# Side-chain replacements in a minibinder against a DUF4440 domain-containing protein

A tyrosine stands out from the strands of the target, a DUF4440 domain-containing protein from the FCB group, offering both an aromatic ring and a hydroxyl. Around it lies a largely uncharged sheet surface with charged residues at its edges. The binder is a helical miniprotein of 74 residues. All structures and binding effects described here are computed, not measured.

Target sequence: MRLRILAVGLVLVTGPGQAQEVDQEPSVELPAALARVLTDYEAAWRRGDAAGLARLFVEDGFVLSPRLPPIRGRGRIEEHYAGDGSTLLLRAIAYATEGSVGYVIGGYRYRKGPDVGTFTLTLQRAPGGRWLIVSDMDNSDRPRAR

Starting binder: MKTEAEKIAELGAQMFELVAEFMKKKGGDRILNDLVLIYREAAKRFIRQVEGDRISDEDLEALINKAFKYKPKR

This is the structural model for those sequences.
């Protein structure tokens, strides 16, 4: 059985010179438990809830930003995202799971329009069944703004 | 002295290795193979953004192969 299915369109997400107002493919449908990770992320970001955002990670999880060393652990992740709330909109592009591990590839934007960056979440299912972020990699050439 | 492209490739590989250590013991071998491909592509995109056409596709691939010790199975 092949489970490497949903890498559709990853390479094409950030076509150069495609300015604003480009229609994007809609978010792919995620299993409910994975979709909750994205919606909880958006909600914590909107509230300015850095502690809540950090709790979406495993205790020793990572934020991986372009050209910067890894930010490790919930404490440092919370400090990294401290700030006022604002809008973040996440769009799923592809995902896969295998037992208790998985990933989501997506795009993000701060307002209506095309994505301004892409991300990869790697995920681990906790004993209670909830998925937590092991690493959040920003695939843009700049760190995700707060 | 390392070039900016070399630094980016090495950082990408380091990020992958940290994630891989965490994931490997959870039985995610197929996911791990997917992730190495994803991290390689991300590193290539960052290097291309910095280097533009100054680096050929062949040289970019060689740089990534040198930095990423985990070899994808396809």
């Amino acid at each position: 059985m092949r489970l490497r299915i949903l890498a559709v369109g990853l390479v094409l997400v950030t076509g150069p010179g495609q300015a604003q107002e480009v229609d994007q493919e809609p978010s792919v449908e995620l299993p409910a438990a994975l979709a909750r990770v994205l919606t909880d992320y958006e909600a914590a970001w909107r509230r300015g809830d850095a502690a809540g955002l950090a709790r979406l990670f495993v205790e020793d999880g990572f934020v991986l930003s372009p050209r910067l060393p890894p930010i490790r652990g919930r404490g440092r992740i919370e400090e990294h995202y401290a700030g006022d709330g604002s809008t973040l909109l996440l769009r799923a592009i592809a995902y896969a799971t295998e037992g208790s591990v998985g990933y989501v590839i997506g795009g993000y934007r701060y307002r209506k329009g095309p994505d301004v960056g892409t991300f990869t979440l790697t995920l681990q299912r906790a004993p209670g069944g909830r998925w937590l972020i092991v690493s959040d990699m920003d695939n843009s050439d700049r760190p995700r703004a707060r | 002295m390392k070039t900016e492209a070399e630094k980016i490739a090495e950082l990408g590989a380091q990020m992958f290795e940290l994630v891989a250590e965490f994931m490997k013991k959870k039985g995610g071998d197929r996911i791990l193979n997917d992730l190495v491909l994803i991290y390689r592509e991300a590193a290539k995109r960052f290097i291309r953004q910095v280097e533009g056409d100054r680096i050929s596709d062949e040289d970019l691939e060689a740089l990534i192969n040198k930095a990423f010790k985990y070899k994808p199975k396809r």

The binder's first helix runs from the target's Arg67 loop past Phe62 to Val101. Its second helix returns from target Glu98 across Tyr103 and Met137 to Asp141. Each step makes replacements in the incumbent, the best design so far, and these are carried forward only if the variant ranks higher.

## 1. F22L, I31Y and D34L

Judged against the incumbent, the variant with F22L, I31Y and D34L has a looser predicted hold on the target. In the starting binder, Phe22 rests on target Val58, Asp60 and Val134, Ile31 nestles between target Ala96 and Val101, and Asp34 hydrogen-bonds to target Tyr103. Leucine cannot make that bond, but the variant has no reliable placement, and the loss cannot be assigned to one replacement.

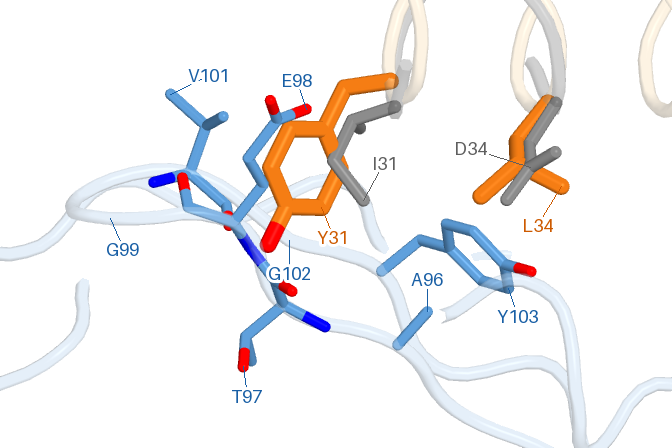
I31Y and D34L are overlaid on the incumbent's pose near target Glu98, Val101 and Tyr103, with old side chains gray, new ones orange and target residues blue. Only one of the repeated predictions is pictured each time, with dashes for its possible hydrogen bonds; some don't hold up in repeat predictions, and the text doesn't count them.

## 2. V19L, L35V and F46L

In the model, V19L, L35V and F46L render the binder less sticky toward the target. The original Val19, Leu35 and Phe46 meet the target at Thr122, Tyr103 and the Pro66 and Asn139 loops, respectively. All the replacements remain hydrophobic, which suggests a problem of shape, although the variant's binding mode is too uncertain to locate it.

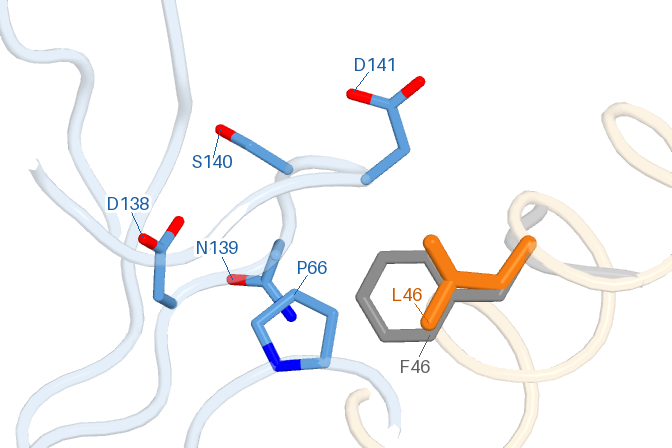
F46L is overlaid on the incumbent's pose beside target Pro66, Asn139 and Ser140.

## 3. F22K

F22K, compared with the incumbent, is predicted to roughly preserve affinity. In the first helix, Lys22 gives up the ring's contact with target Val58 but still lies against Val134, and it adds a salt bridge to target Asp60 and a backbone hydrogen bond with Gln124. These polar interactions plausibly offset the lost packing. The incumbent keeps Phe22.

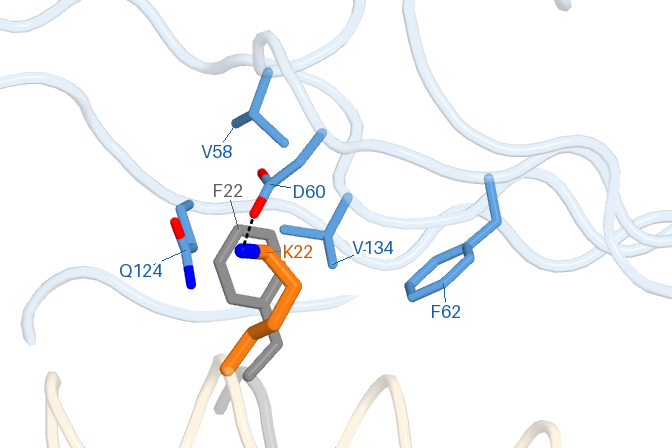
F22K is shown with target Asp60, Gln124 and Val134.

## 4. E4H, K26R and D34E

With E4H, K26R and D34E, the computed hold is neither firmer nor looser than the incumbent's. Binder Arg26 covers target Val101 and Gln124 as lysine does, and Glu34 retains the hydrogen bond to target Tyr103. Binder position 4 goes from grazing target Arg67 to having no stable partner. The interface chemistry changes little, and the replacements are not kept.

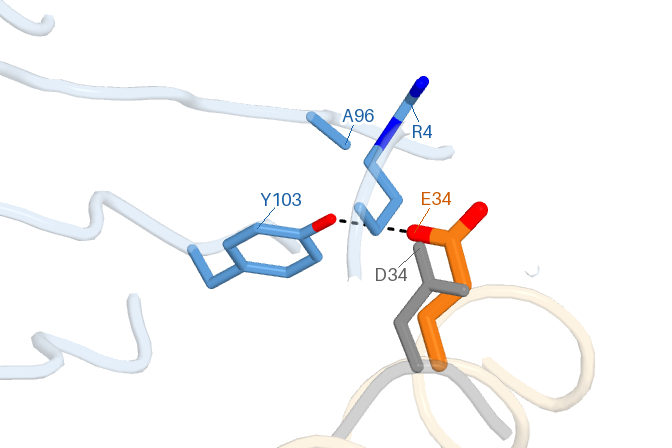
D34E is shown beside target Ala96 and Tyr103.

## 5. M23K

M23K makes the modelled binder less sticky than the incumbent. Met23, late in the first helix, lies against target Val101 and Thr122. The variant cannot be placed with confidence, but a likely cost is that lysine brings a charge into an uncharged patch with no acid to pair with.

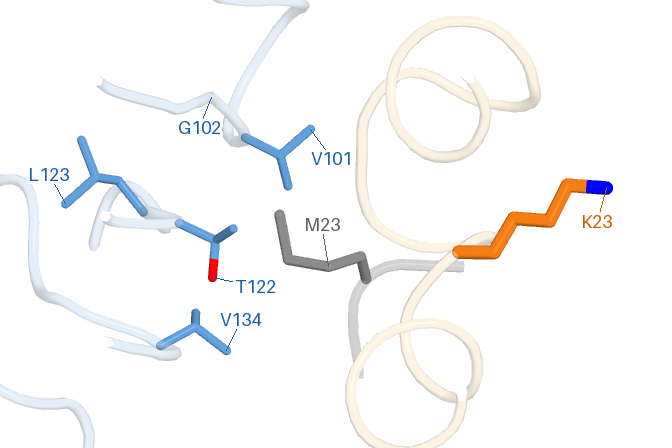
M23K is overlaid on the incumbent's pose near target Val101 and Thr122.

## 6. F22L

F22L alone is predicted to reduce affinity relative to the incumbent. No dependable pose shows what becomes of the contacts with target Val58, Asp60 and Val134. Since phenylalanine and lysine both serve at this position, the shorter, branched leucine may lack the necessary reach.

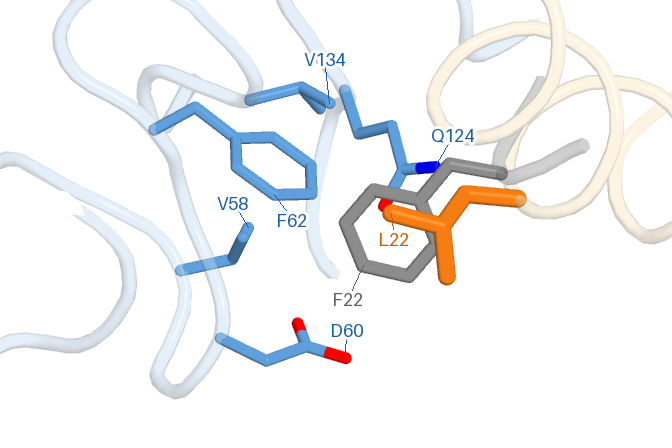
F22L is shown with target Val58, Asp60 and Val134.

## 7. E4L, N33P and Y39I

Against the incumbent, E4L, N33P and Y39I loosen the predicted hold. Binder Tyr39 contacts target Leu64 and Met137 and hydrogen-bonds to Ser135, whereas binder Glu4 and Asn33 hardly engage the target. Isoleucine lacks the ring and hydroxyl, and proline may distort the second helix. Either could matter, and the bound arrangement is unresolved.

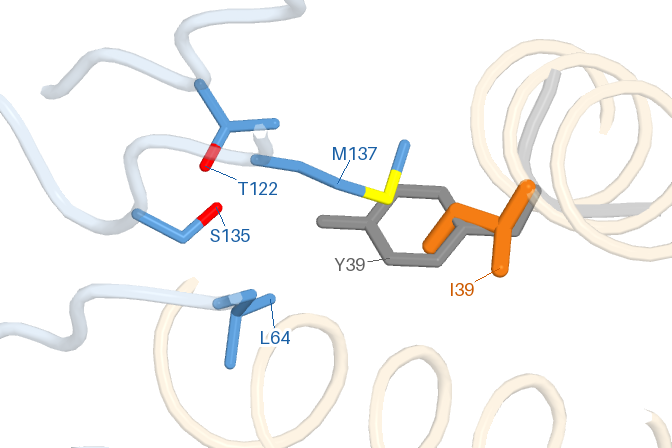
Y39I is overlaid on the incumbent's pose among target Leu64, Ser135 and Met137.

## 8. E4F, L35R and F46Y

E4F, L35R and F46Y leave the binder less sticky in the prediction. Arginine puts a charge where binder Leu35 meets target Tyr103, and tyrosine adds a hydroxyl where binder Phe46 meets target Pro66 and Asn139. Position 4 is peripheral. Burying the charge may be costly, but no trustworthy pose or single replacement tests this.

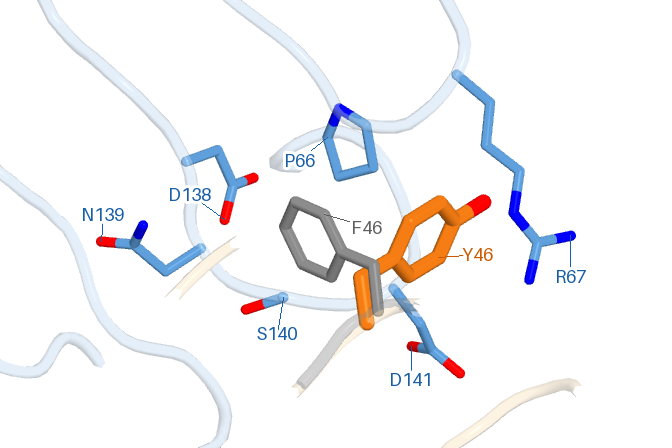
F46Y is overlaid on the incumbent's pose near target Pro66, Arg67 and Asn139.

## 9. D34G, F46V and V50P

D34G, F46V and V50P are expected to lower affinity compared with the incumbent. They remove the carboxylate that bonds to target Tyr103 and the ring beside target Pro66, while the original Val50 only skims target Arg67. Glycine and proline may also destabilize the second helix, although the variant's own contacts remain uncertain.

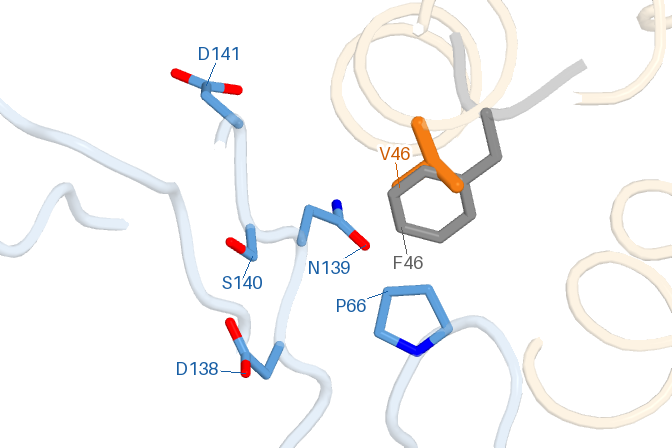
F46V is shown with target Pro66, Asn139 and Ser140.

## 10. D29W

The D29W variant's modelled hold is about as firm as the incumbent's. At the start of the second helix, aspartate and tryptophan alike only brush target Glu98. The large ring apparently finds no surface to cover, and the starting design remains the incumbent.

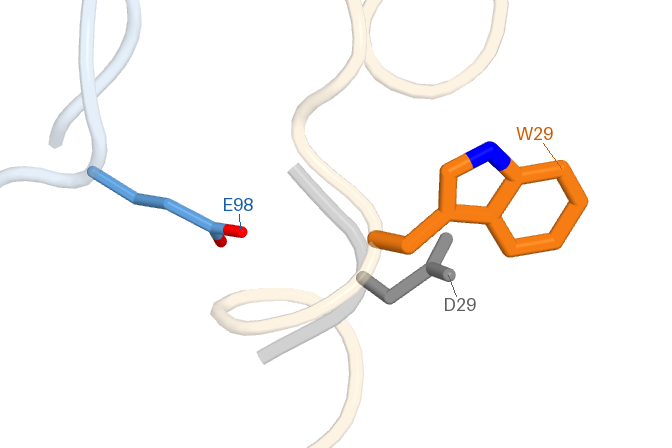
D29W is shown beside target Glu98.

## 11. L11I, G28A and F46E

In the model, L11I, G28A and F46E render the binder far stickier than the incumbent. Glu46 keeps the contact with target Pro66 but leaves Asn139 and Ser140 for Arg67, hydrogen-bonding to its backbone. An acid plausibly suits this basic loop. In the binder's connecting loop, Ala28 settles against target Glu98, which glycine scarcely reaches, while Ile11 loses leucine's steady contacts with target Arg67 and Leu68.

Elsewhere, binder Val19 and Ala42 gain contact with target Phe62 and Met137, respectively. The improvement belongs to the replacements as a group, and all three are carried forward.

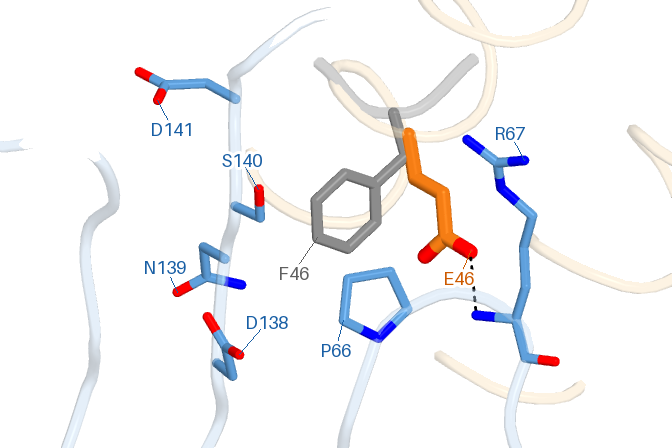
F46E is shown with target Pro66, Arg67, Asn139 and Ser140.

## 12. E46L

E46L, compared with the new incumbent, is predicted to reduce affinity. Leucine still lies against target Pro66 and Arg67 but cannot hydrogen-bond to the Arg67 backbone. This isolated replacement suggests that the carboxylate supplies something packing alone does not. The binder keeps Glu46.

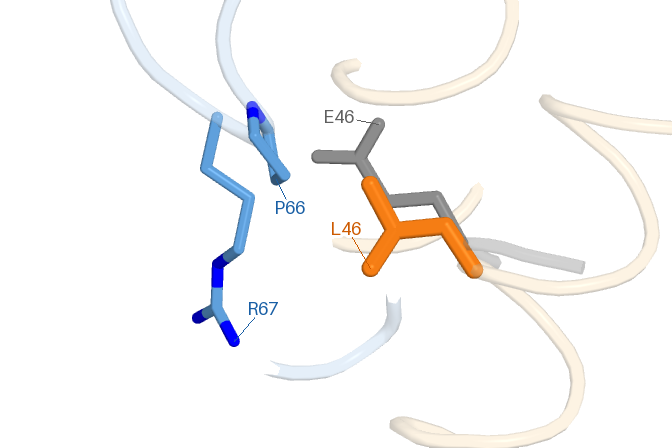
E46L is shown beside target Pro66 and Arg67.

## 13. M23F, D34E and E46M

Judged against the incumbent, M23F, D34E and E46M give a far looser predicted hold. Methionine cannot reproduce glutamate's bond to target Arg67, and phenylalanine adds rigid bulk beside target Val101. Because D34E is tolerated in step 4, the other replacements are the likelier causes, though no credible pose is available to confirm this.

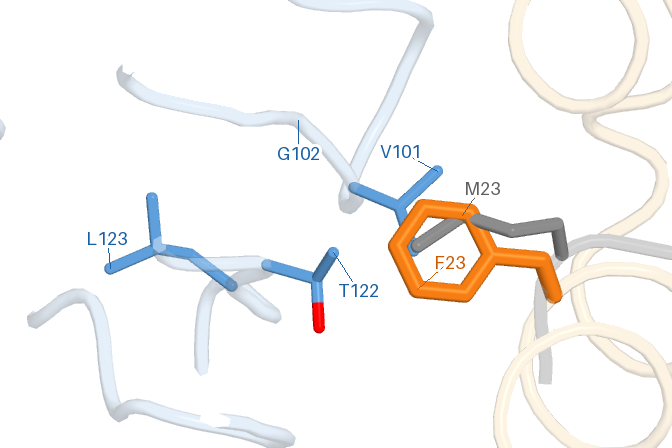
M23F is shown with target Val101, Gly102 and Thr122.

## 14. M23W

M23W alone makes the computed binder far less sticky than the incumbent. Binder Met23 sits against target Val101, and with tryptophan in its place the complex is no longer well defined. The indole is probably too large for the space between helix and sheet.

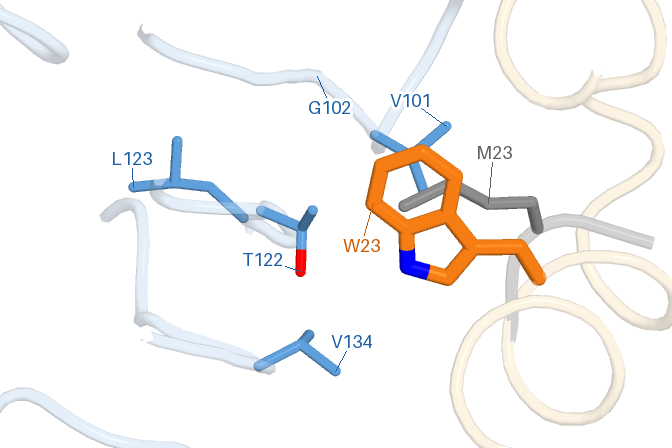
M23W is shown with target Val101, Thr122 and Val134.

## 15. M15Q, R45K and Q49E

M15Q, R45K and Q49E are predicted to enhance affinity over the incumbent. In the first helix, Gln15 preserves methionine's contact with target Leu64 and adds a hydrogen bond to the backbone of target Ser65. In the second, Lys45 retains arginine's salt bridge to target Asp141 and gains a bond to the backbone of target Asn139.

The new bonds may outweigh two apparent costs: binder Glu49 brings a like charge near target Asp141, and binder Glu46 loses its bond to the target's Arg67 backbone. The individual effects are not separated, and all three replacements enter the incumbent.

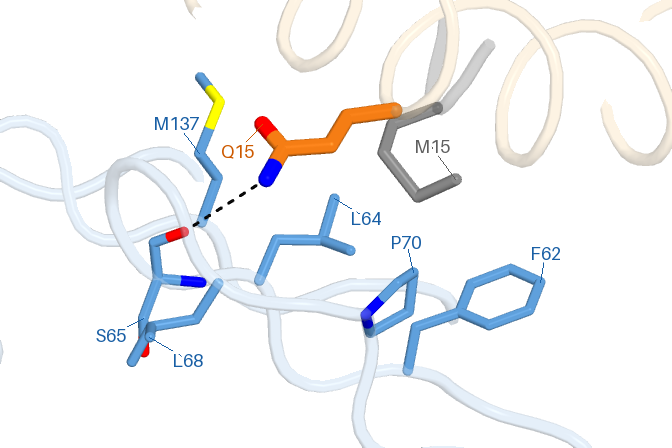
M15Q is shown with target Leu64, Ser65 and Leu68.

## 16. D34M, L35M and E46P

With D34M, L35M and E46P, the modelled hold is looser than the incumbent's. Binder Met34 still touches target Tyr103 but loses the hydrogen bond, and Pro46 rests on target Pro66 and Arg67 without the salt bridge that Glu46 now makes to Arg67. Binder Met35 extends beyond target Tyr103 to Thr120 and Thr122. The extra packing seems insufficient to repay the lost polar interactions and any helical strain from proline.

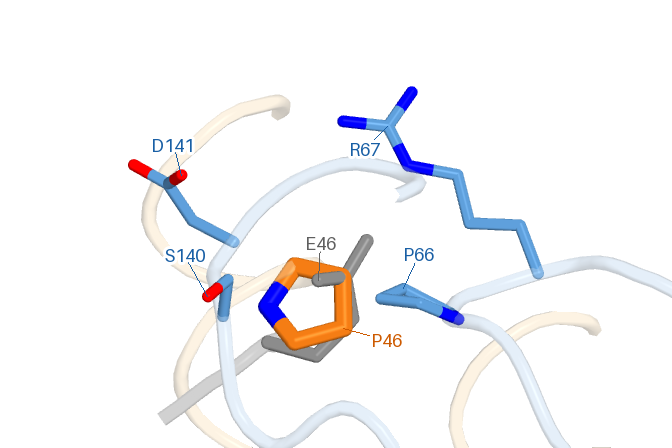
E46P is shown beside target Pro66 and Arg67.

## 17. M23V

M23V renders the binder stickier than the incumbent in the prediction. Methionine lies against target Val101, Thr122 and Val134, whereas valine only grazes the first two. The neighboring binder residue, Phe22, gains contact with target Val101, Thr122 and Gln124, so the smaller side chain may let that ring settle onto the sheet. The replacement is kept.

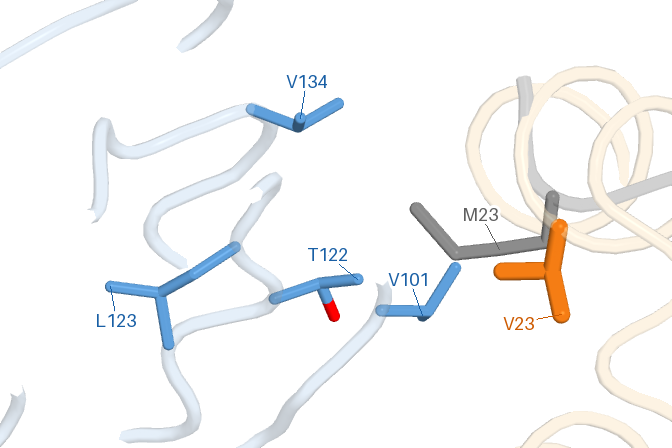
M23V is shown with target Val101, Thr122 and Val134.

## The best design and what the target favors

The highest-ranked design carries L11I, M15Q, M23V, G28A, R45K, F46E and Q49E. Its predicted binding is far better than that of the start, and its interface is modelled with confidence.

Final binder: MKTEAEKIAEIGAQQFELVAEFVKKKGADRILNDLVLIYREAAKKEIREVEGDRISDEDLEALINKAFKYKPKR

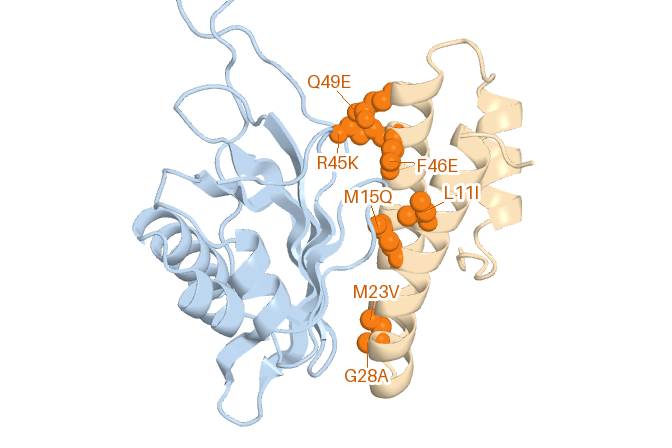
The final complex is shown with the target pale blue, the binder pale orange and the side chains that differ from the start as orange spheres.

The predictions favor a hydrophobic face across the target's strands. Binder Leu18 and Val19 cover target Phe62, binder Ile31, Leu35 and Ile38 surround target Tyr103, and binder Tyr39 and Ala42 meet target Met137, though none of these is tested alone. Single replacements support a long side chain at binder position 22, phenylalanine or lysine, and a small nonpolar one such as valine at 23.

Around that face, the predictions favor matched polar groups. The best supported is binder Glu46, which in the final model forms both a salt bridge with target Arg67 and a hydrogen bond to its backbone. Grouped replacements point to an acid at binder position 34 for target Tyr103, glutamine at 15 and lysine at 45 for the target's loop backbones, and alanine at 28 beside target Glu98, which also forms backbone hydrogen bonds with the start of the second helix.

The predictions disfavor leucine at binder positions 22 and 46, and lysine or a bulky aromatic at 23. Proline in the second helix and loss of the acid at 34 also appear worth avoiding, although both occur only alongside other replacements.